Substitutions in a minibinder against a DUF814 domain-containing protein

The target is a DUF814 domain-containing protein: MWVYPLPQGWMAYAGKTDADNDLLSCSFARKTDYWFHAHAVPGSHVILRGPENCAPDRMLLELAAGIAAWHSKARHSGSCNVDCTLAVNVSKPPGAPPGTVSLSRSRLLKVKPGLWVDSAAPELF

The starting binder is: SRRITVKELIELFEEEAKEYYEENGLSDEDFRLMVSEFVLFLVEDLGYDDDDEVDFEDVMEEQKEEMDDEYDEKMWKILERVREKLQ

Computed backbone of the complex, before any changes:
């Protein structure tokens, strides 16, 4: 998996493969983690995890969504809709192919694909 | 109507959610999930930033319009408790 340290002690985790995506979504994620995936295109599952009892601001949610769009077939588009929900709301339907999940209580974030480096240097990690 | 920052509203919601969940014998994990869903509601569904000032009654009205399931019903009950604290 890819690991992206974010501001304020947050971390984003992105799957490299369909097997990574299943591991992230079904085992690694905590119920209160935030989950992201580029809408309706192949791409990584992304987990956003913060310090205990901290709420994310809009910037953090958009950074995580941008990472999901970056690690997707929509990487080179000017904007991308990204599914967002809590990890508890992500489930693996019986018999679903690797990397395929079902969502509840999801919404779409419209973001530009990109890594956080557009606003900060990599050494922030 | 009472105006409040999004940050202050999240803090009040968290306080009232904690009391609600303790009073009903529900888990700390379920309490944390409720707070997380409220954050997504304010930030992503309604499009607010932390520093925005909002009319609390507008937030209640929007939540009622989007209310769909038992989870939303619990959120409404917690918002009613917040409203009482603001009065």
């Amino acid at each position: 998996m890819w690991v992206y340290p974010l501001p304020q002690g947050w971390m984003a985790y992105a799957g490299k493969t369909d097997a990574d995506n299943d591991l992230l979504s079904c085992s690694f994620a905590r119920k209160t983690d935030y989950w992201f995936h580029a809408h309706a295109v192949p791409g990584s599952h992304v987990i956003l995890r913060g310090p205990e009892n901290c709420a994310p601001d809009r910037m953090l949610l958009e950074l995580a969504a941008g990472i999901a769009a970056w690690h997707s077939k929509a990487r080179h588009s000017g904007s991308c809709n990204v599914d967002c929900t809590l990890a508890v709301n992500v489930s693996k339907p019986p018999g679903a192919p690797p990397g395929t999940v079902s969502l509840s209580r999801s919404r779409l974030l419209k973001v530009k694909p990109g890594l956080w480096v557009d606003s900060a240097a990599p050494e922030l990690f | 109507s009472r105006r409040i920052t999004v940050k202050e509203l999240i803090e009040l919601f968290e306080e009232e959610a904690k009391e609600y969940y303790e009073e009903n014998g529900l888990s700390d994990e379920d309490f944390r999930l409720m707070v997380s869903e409220f954050v997504l509601f304010l930030v992503e569904d309604l499009g607010y930033d932390d520093d925005d000032e909002v009319d609390f009654e507008d937030v209640m009205e929007e939540q009622k319009e989007e209310m769909d399931d038992e989870y939303d019903e619990k959120m409404w009950k917690i918002l009613e408790r917040v409203r009482e604290k603001l009065q």

All structures and binding effects here are computed estimates that await testing by experiment.

Binder Val39 rests on the target's Ala55 and Pro56, Leu40 on Tyr34, Leu61, Leu86 and Arg107, and Glu44 on Leu61, Arg107 and Leu109, while Asp72 pairs with Arg105. Would changing valine 39 to glycine, leucine 40 to alanine, glutamate 44 to lysine and aspartate 72 to valine strengthen the grip? No, the predicted grip is far weaker, and no reliable bound structure emerges. Stripping nonpolar bulk from the binder's second helix is a plausible cause, though the substitutions cannot be judged separately.

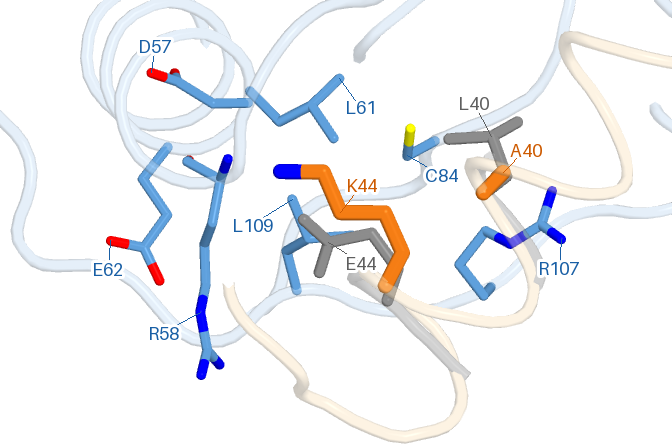
Glutamate 44 to lysine and leucine 40 to alanine, overlaid on the earlier pose near target Leu61 and Arg107, with old side chains gray, new ones orange and target residues blue. Here and below, any dashes link polar atoms that lie close in one sampled model; only those that persist from model to model count as bonds in the text.

Binder Leu33 lies against the target's Lys31, Thr32 and Val88, Ser36 against Leu86, and Leu40 and Glu44 both against Leu61 and Arg107. Does a variant with leucine 33 to serine, serine 36 to tyrosine, leucine 40 to glutamate and glutamate 44 to leucine retain, exceed or fall short of the starting binding? It falls far short in the prediction, with no convincing placement. Lost leucine packing, a buried charge or crowding by tyrosine could each contribute.

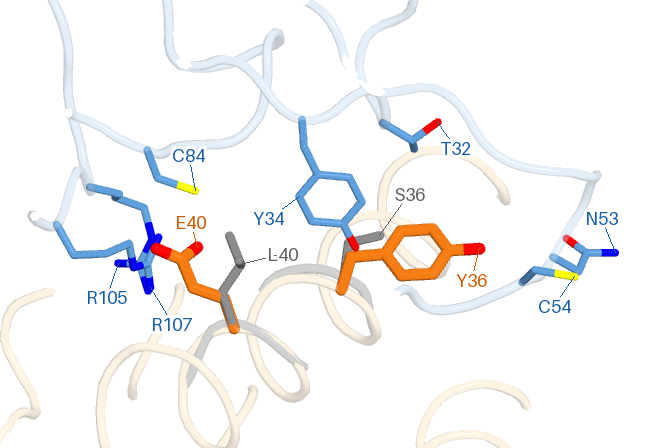
Leucine 40 to glutamate and serine 36 to tyrosine, overlaid on the earlier pose near target Thr32, Tyr34 and Arg107.

The binder's small Ser36 sits against Leu86, on a target strand. How would binding shift with serine 36 to tryptophan alone? It would likely weaken greatly. The modelled binder has no dependable docking position, which suggests that there is too little room here for a large ring.

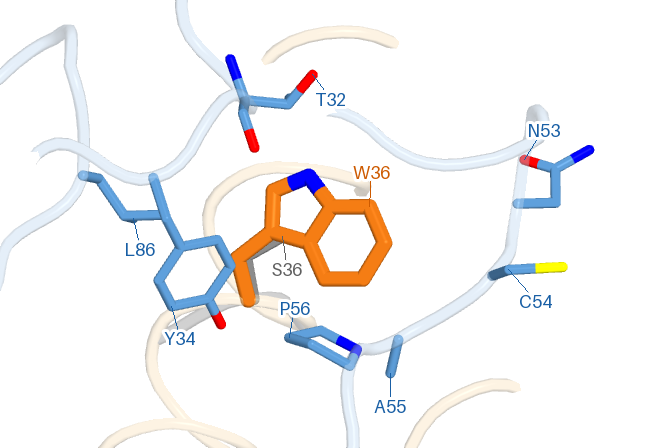
Serine 36 to tryptophan, with target Tyr34, Pro56 and Leu86.

Binder Val43 touches Arg58 and Leu61 on a target helix. Briefly, what does valine 43 to histidine do to binding? It greatly improves predicted binding, and this variant becomes the best design so far. His43 keeps both contacts, reaches target Asp57 and hydrogen bonds to the backbone of Pro56, with a further backbone hydrogen bond involving Arg58. Binder Leu40 gains target Thr85, and binder Glu44 pairs with Arg58, although it also nears the like-charged Glu62. Histidine probably suits this spot because its ring both packs and offers a hydrogen bond that valine's side chain cannot.

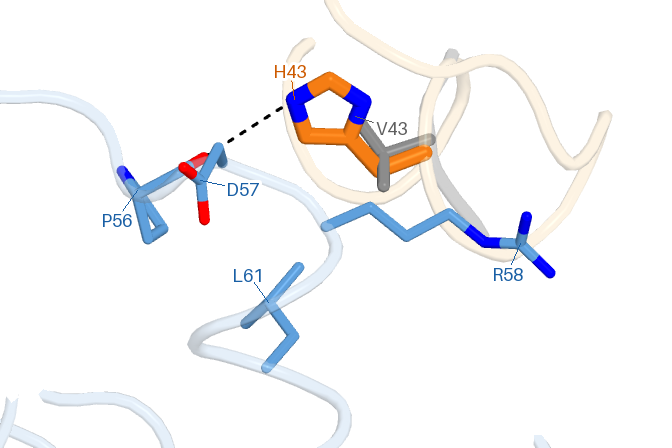
Valine 43 to histidine, with target Pro56, Asp57, Arg58 and Leu61.

With His43 carried forward, binder Glu29, Asp45 and Asp69 form salt bridges with target Lys31, Arg107 and Arg105 respectively, and Leu40 nestles by Tyr34 and Leu86. Is binding up, down or flat after glutamate 29 to asparagine, leucine 40 to isoleucine, aspartate 45 to serine and aspartate 69 to tyrosine? Sharply down, by prediction, with no trustworthy complex. Removing acids that face a positive surface may be responsible, as may isoleucine's different branching.

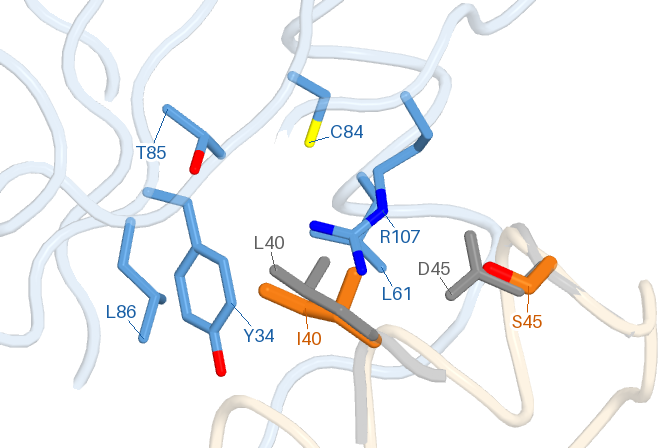
Leucine 40 to isoleucine and aspartate 45 to serine, overlaid on the earlier pose near target Tyr34, Leu86 and Arg107.

Binder Ser36 still leans on target Leu86. If I change serine 36 to alanine, does binding go down? No, it is expected to hold steady, and serine stays. Alanine makes the same contact. Together with the tryptophan result, this suggests that small size matters more here than the hydroxyl.

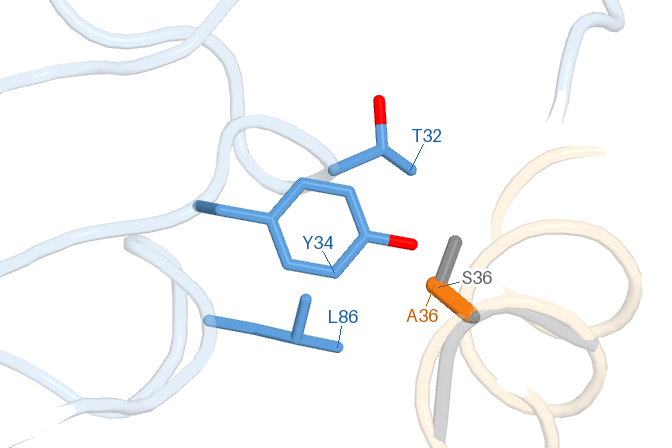
Serine 36 to alanine, with target Thr32, Tyr34 and Leu86.

Glu14, on the binder's first helix, has no lasting contact with the target. Would glutamate 14 to arginine strengthen the grip? No, it weakens the modelled grip, and the variant is set aside. Arg14 only grazes target Asn53 and Ala55, while binder Arg32 loses its hydrogen bond to Asn53 and binder Glu44 its salt bridge to Arg58. The faint new contacts apparently do not repay those losses.

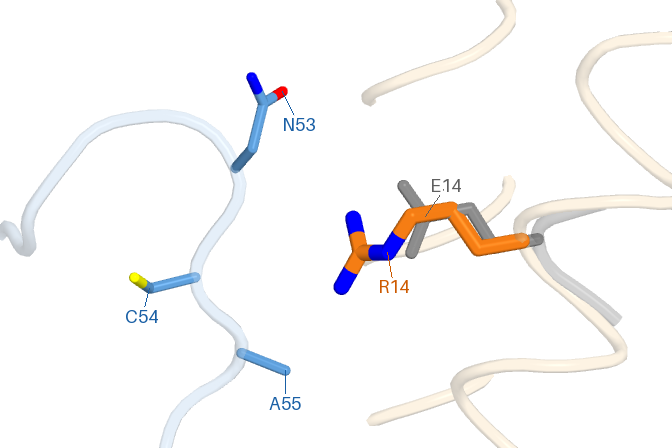
Glutamate 14 to arginine, with target Asn53, Cys54 and Ala55.

In the best design so far, Glu14 has no steady partner, Val39 meets target Ala55 and Pro56, and Tyr71 meets target Arg105. Binder Glu44 pairs with the target's Arg58 and touches Leu61 and Leu109, close to Glu62. Does a variant with glutamate 14 to arginine, valine 39 to proline, glutamate 44 to isoleucine and tyrosine 71 to leucine retain, exceed or fall short of that design's binding? It far exceeds it in the prediction, and all four substitutions are carried forward.

Binder Ile44 packs among target Leu61, Cys84, Arg107 and Leu109. Arg14 now hydrogen bonds to target Asn53, Pro39 rests on target Pro56, and Leu71 just brushes target Arg105. Elsewhere in the binder, Ser36 gains a backbone hydrogen bond with Tyr34, Leu40 reaches Cys84, Glu37 trades Leu86 and Asn89 for a salt bridge with Arg107, and Arg32 loses its bond to Asn53. Replacing an acid with a nonpolar side chain among leucines is an attractive explanation, but this round isolates no substitution. Arg14, unfavorable alone, evidently makes different contacts in different company.

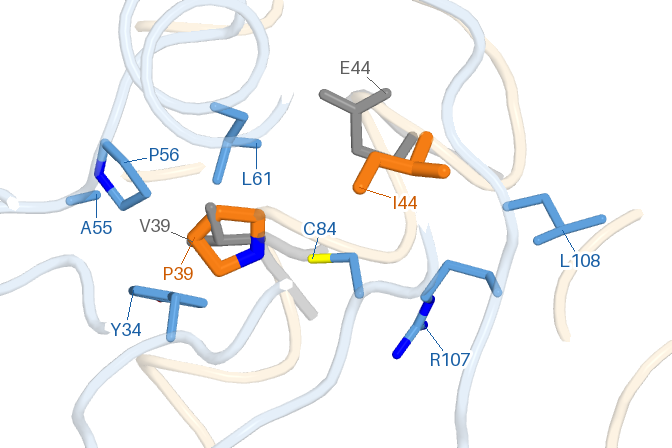
Glutamate 44 to isoleucine and valine 39 to proline, with target Pro56, Leu61, Cys84 and Arg107.

Binder Leu40 is now surrounded by target Tyr34, Leu61, Cys84, Thr85, Leu86 and Arg107. Binder Ser36 contacts Tyr34 and Leu86, while Asp69 pairs with target Arg105 and Leu71 skims it. How would binding shift with serine 36 to alanine, leucine 40 to tryptophan, aspartate 69 to phenylalanine and leucine 71 to tyrosine? It would likely weaken greatly, and no credible bound arrangement appears. Ala36 and Tyr71 are tolerated in earlier designs, so suspicion falls on an oversized Trp40 or the lost Asp69 salt bridge.

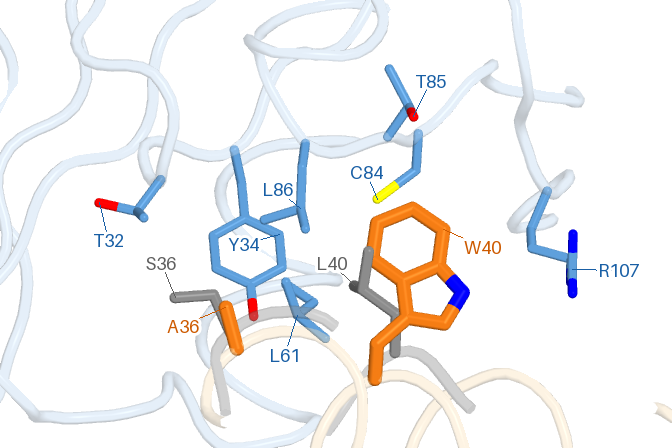
Leucine 40 to tryptophan and serine 36 to alanine, with target Tyr34, Leu61, Cys84 and Leu86.

Binder Leu33 covers target Lys31, Thr32 and Val88. In brief, what does leucine 33 to isoleucine do to binding? It has essentially no predicted effect, so leucine remains. Ile33 keeps only Val88, but binder Ser36 picks up Thr32, perhaps making up the difference.

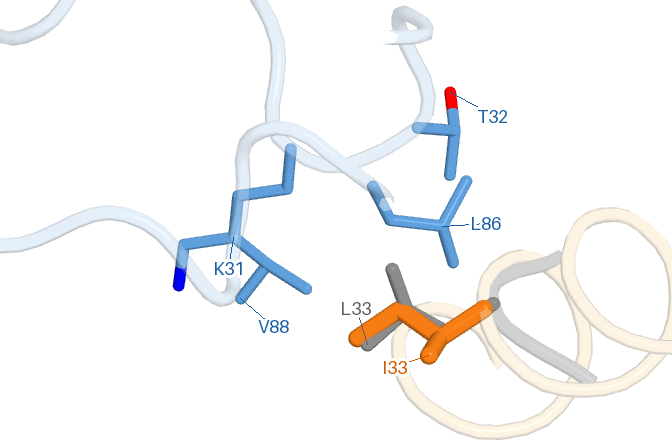
Leucine 33 to isoleucine, with target Lys31, Thr32 and Val88.

Binder Glu11 and Glu73 have no stable target contacts, and Leu33 sits as before. Asp50, in a binder loop, lies against the like-charged target Asp57 and hydrogen bonds to the backbone of Arg58. Is binding up, down or flat with glutamate 11 to lysine, leucine 33 to isoleucine, aspartate 50 to serine and glutamate 73 to leucine? Flat, as computed, and none is adopted. Lys11 and Leu73 find no steady partner, Ile33 behaves as in the previous round, and Ser50 hardly reaches Asp57. Relief of repulsion may offset the lost hydrogen bond.

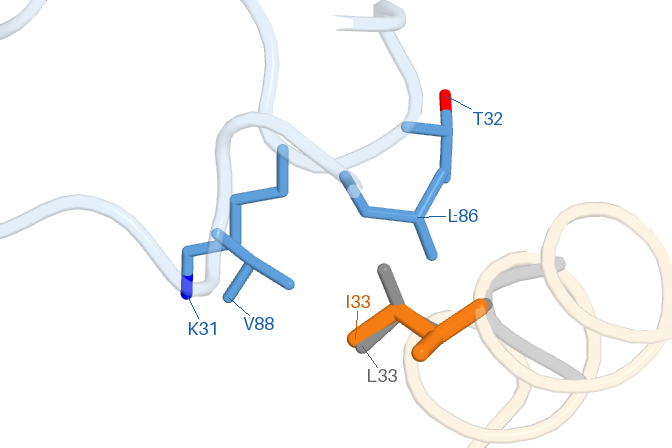
Leucine 33 to isoleucine, with target Lys31, Thr32, Leu86 and Val88.

Binder Tyr48 makes only glancing contact with target Arg58. If I change tyrosine 48 to phenylalanine, does binding drop? No, predicted binding holds steady, and tyrosine is kept. Phe48 touches Arg58 just as lightly, and binder Asp50 loses its hydrogen bond to that residue's backbone. Neither the hydroxyl nor that bond seems to count for much.

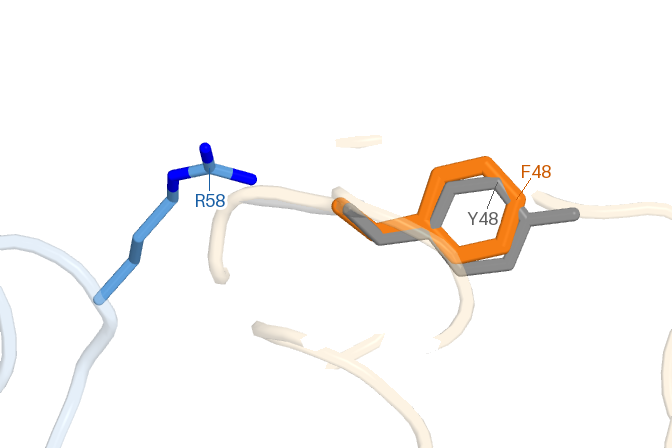
Tyrosine 48 to phenylalanine, with target Arg58.

Binder Arg14 bonds to target Asn53, Glu29 pairs with Lys31, Glu37 pairs with Arg105 and Arg107, and Pro39 rests on Pro56. Would arginine 14 to tryptophan, glutamate 29 to alanine, glutamate 37 to aspartate and proline 39 to alanine tighten the grip? No, the computed grip weakens. Asp37 preserves both salt bridges, but Trp14 and Ala29 lose their partners and Ala39 merely brushes target Ala55. Among other shifts, binder Leu40 loses target Cys84, and binder Asp49 loses Arg58 and approaches the like-charged Asp57. Several modest losses probably add up.

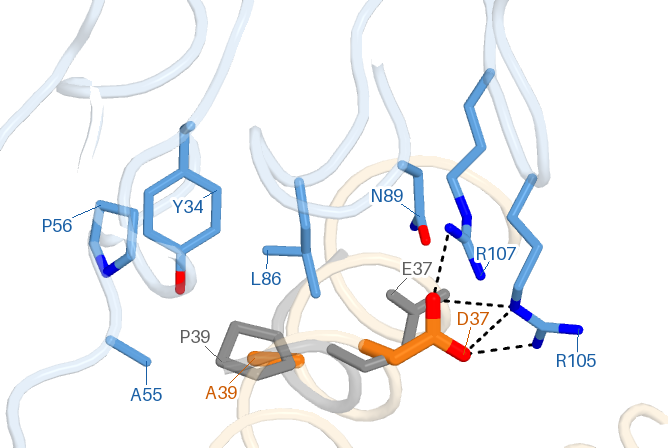
Glutamate 37 to aspartate and proline 39 to alanine, with target Ala55, Pro56, Arg105 and Arg107.

Binder Arg32 grazes target Thr32, Pro39 meets Pro56, Leu40 fills the patch around Tyr34 and Leu86, and Asp45 pairs with Arg107. Does a variant with arginine 32 to glutamine, proline 39 to aspartate, leucine 40 to asparagine and aspartate 45 to serine match, exceed or fall short of the best design so far? It is predicted to fall far short, with no well-defined complex. Polar groups at positions 39 and 40 would plausibly be costly to bury, and the missing Asp45 charge may add to the cost.

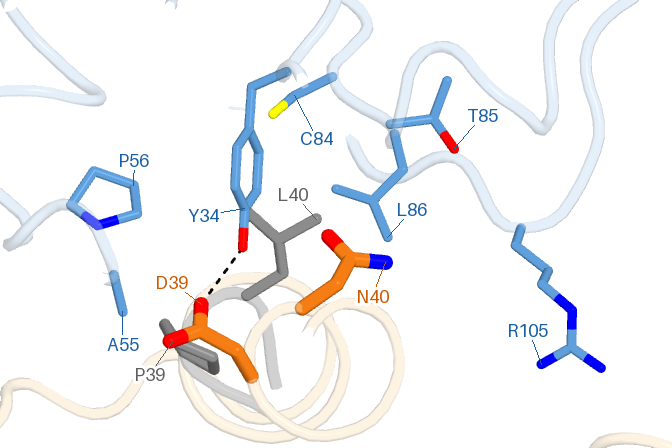
Leucine 40 to asparagine and proline 39 to aspartate, with target Tyr34, Pro56 and Leu86.

Binder Leu33 again starts against target Lys31, Thr32 and Val88. How would binding shift with leucine 33 to aspartate? It would probably weaken a great deal. Asp33 only skims those residues and Leu86, forming no salt bridge with Lys31. New contacts from binder Ser36 to target Thr32 and binder Pro39 to target Ala55 do not compensate. Since isoleucine is tolerated, the position appears to need nonpolar bulk, even with a lysine nearby.

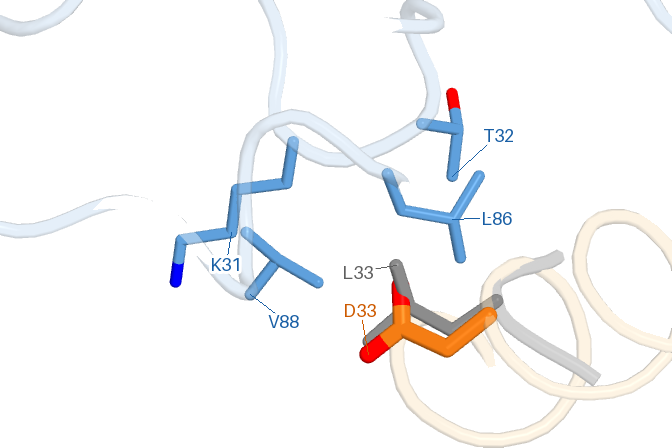
Leucine 33 to aspartate, with target Lys31, Thr32, Leu86 and Val88.

Binder Asp50 sits beside target Asp57 and bonds to the Arg58 backbone. Briefly, what does aspartate 50 to lysine do to binding? It has no appreciable modelled effect and is not adopted. Lys50 forms a salt bridge with Asp57, but binder Asp49 loses its own with Arg58, so gain and loss may cancel.

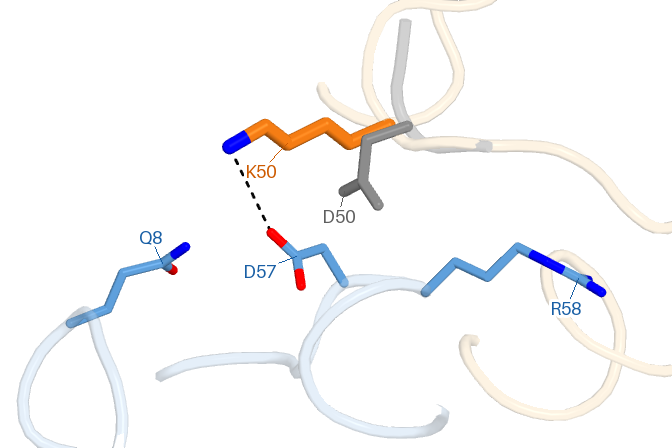
Aspartate 50 to lysine, with target Gln8, Asp57 and Arg58.

Binder Ser36 and Leu40 both contact target Tyr34 and Leu86, Glu37 pairs with Arg105 and Arg107, and His43 engages Pro56, Asp57, Arg58 and Leu61. Is binding up, down or flat with serine 36 to histidine, glutamate 37 to leucine, leucine 40 to glutamate and histidine 43 to tryptophan? Far down, in a prediction that cannot place the binder reliably. Crowding at 36, a buried charge at 40 and lost polar bonds at 37 and 43 are all possible causes.

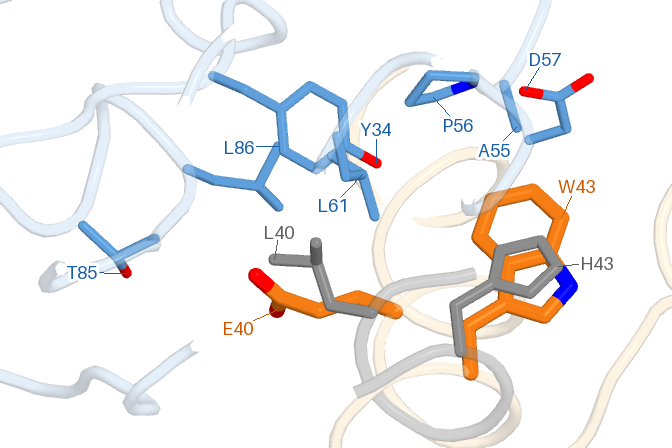
Leucine 40 to glutamate and histidine 43 to tryptophan, with target Tyr34, Pro56, Leu61 and Leu86.

Binder Asp50 still contacts target Asp57 and the Arg58 backbone. If I change only aspartate 50 to serine, does binding go down? No, it is expected to hold steady, and aspartate stays. Ser50 keeps just a light touch on Asp57. With acidic, basic and neutral residues faring alike, this position seems to contribute little on balance.

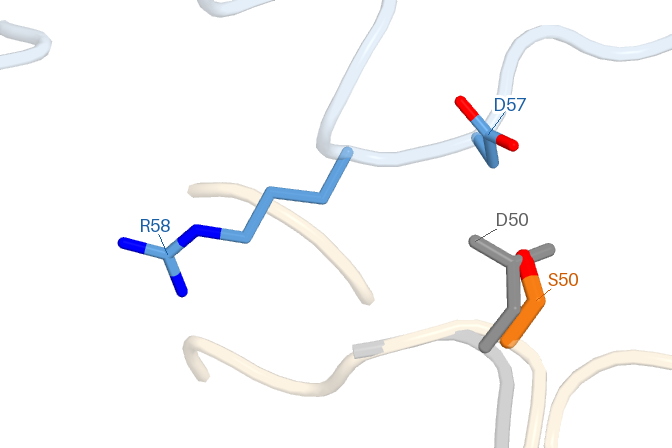
Aspartate 50 to serine, with target Asp57 and Arg58.

The best design overall, predicted to bind far better than the start, carries glutamate 14 to arginine, valine 39 to proline, valine 43 to histidine, glutamate 44 to isoleucine and tyrosine 71 to leucine.

Its sequence is: SRRITVKELIELFREEAKEYYEENGLSDEDFRLMVSEFPLFLHIDLGYDDDDEVDFEDVMEEQKEEMDDELDEKMWKILERVREKLQ

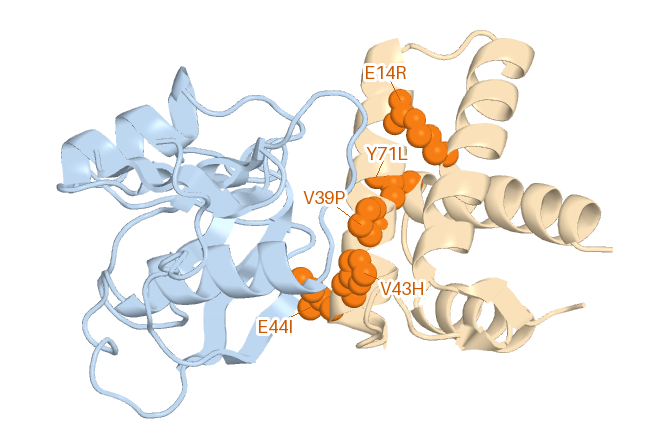
The whole final complex, with the target pale blue, the binder pale orange and side chains that differ from the start as orange spheres.

The predictions favor a binder whose second helix lays a nonpolar face on the target: leucine or isoleucine at 33 against target Val88, a small serine or alanine at 36 against Leu86, and leucine at 40 among Tyr34, Leu61, Cys84 and Leu86. Every variant replacing Leu40 fares far worse, though always with other substitutions present. Histidine at 43, bonding to the target's Pro56 backbone, is the only gain traced to a single substitution. Binder Ile44, Pro39, Arg14 and Leu71 are favored as a group.

Around this core, the favored design sets acids against the target's positive charges: Glu29 with Lys31, Asp49 with Arg58, and Glu37, Asp45, Asp69 and Asp72 with Arg105 or Arg107. Their individual worth is untested. Binder positions 11, 48, 50 and 73 tolerate the substitutions tried. The predictions argue against a bulky ring at 36 or an acid at 33 and, less directly, against disturbing Leu40 or removing several salt bridges at once.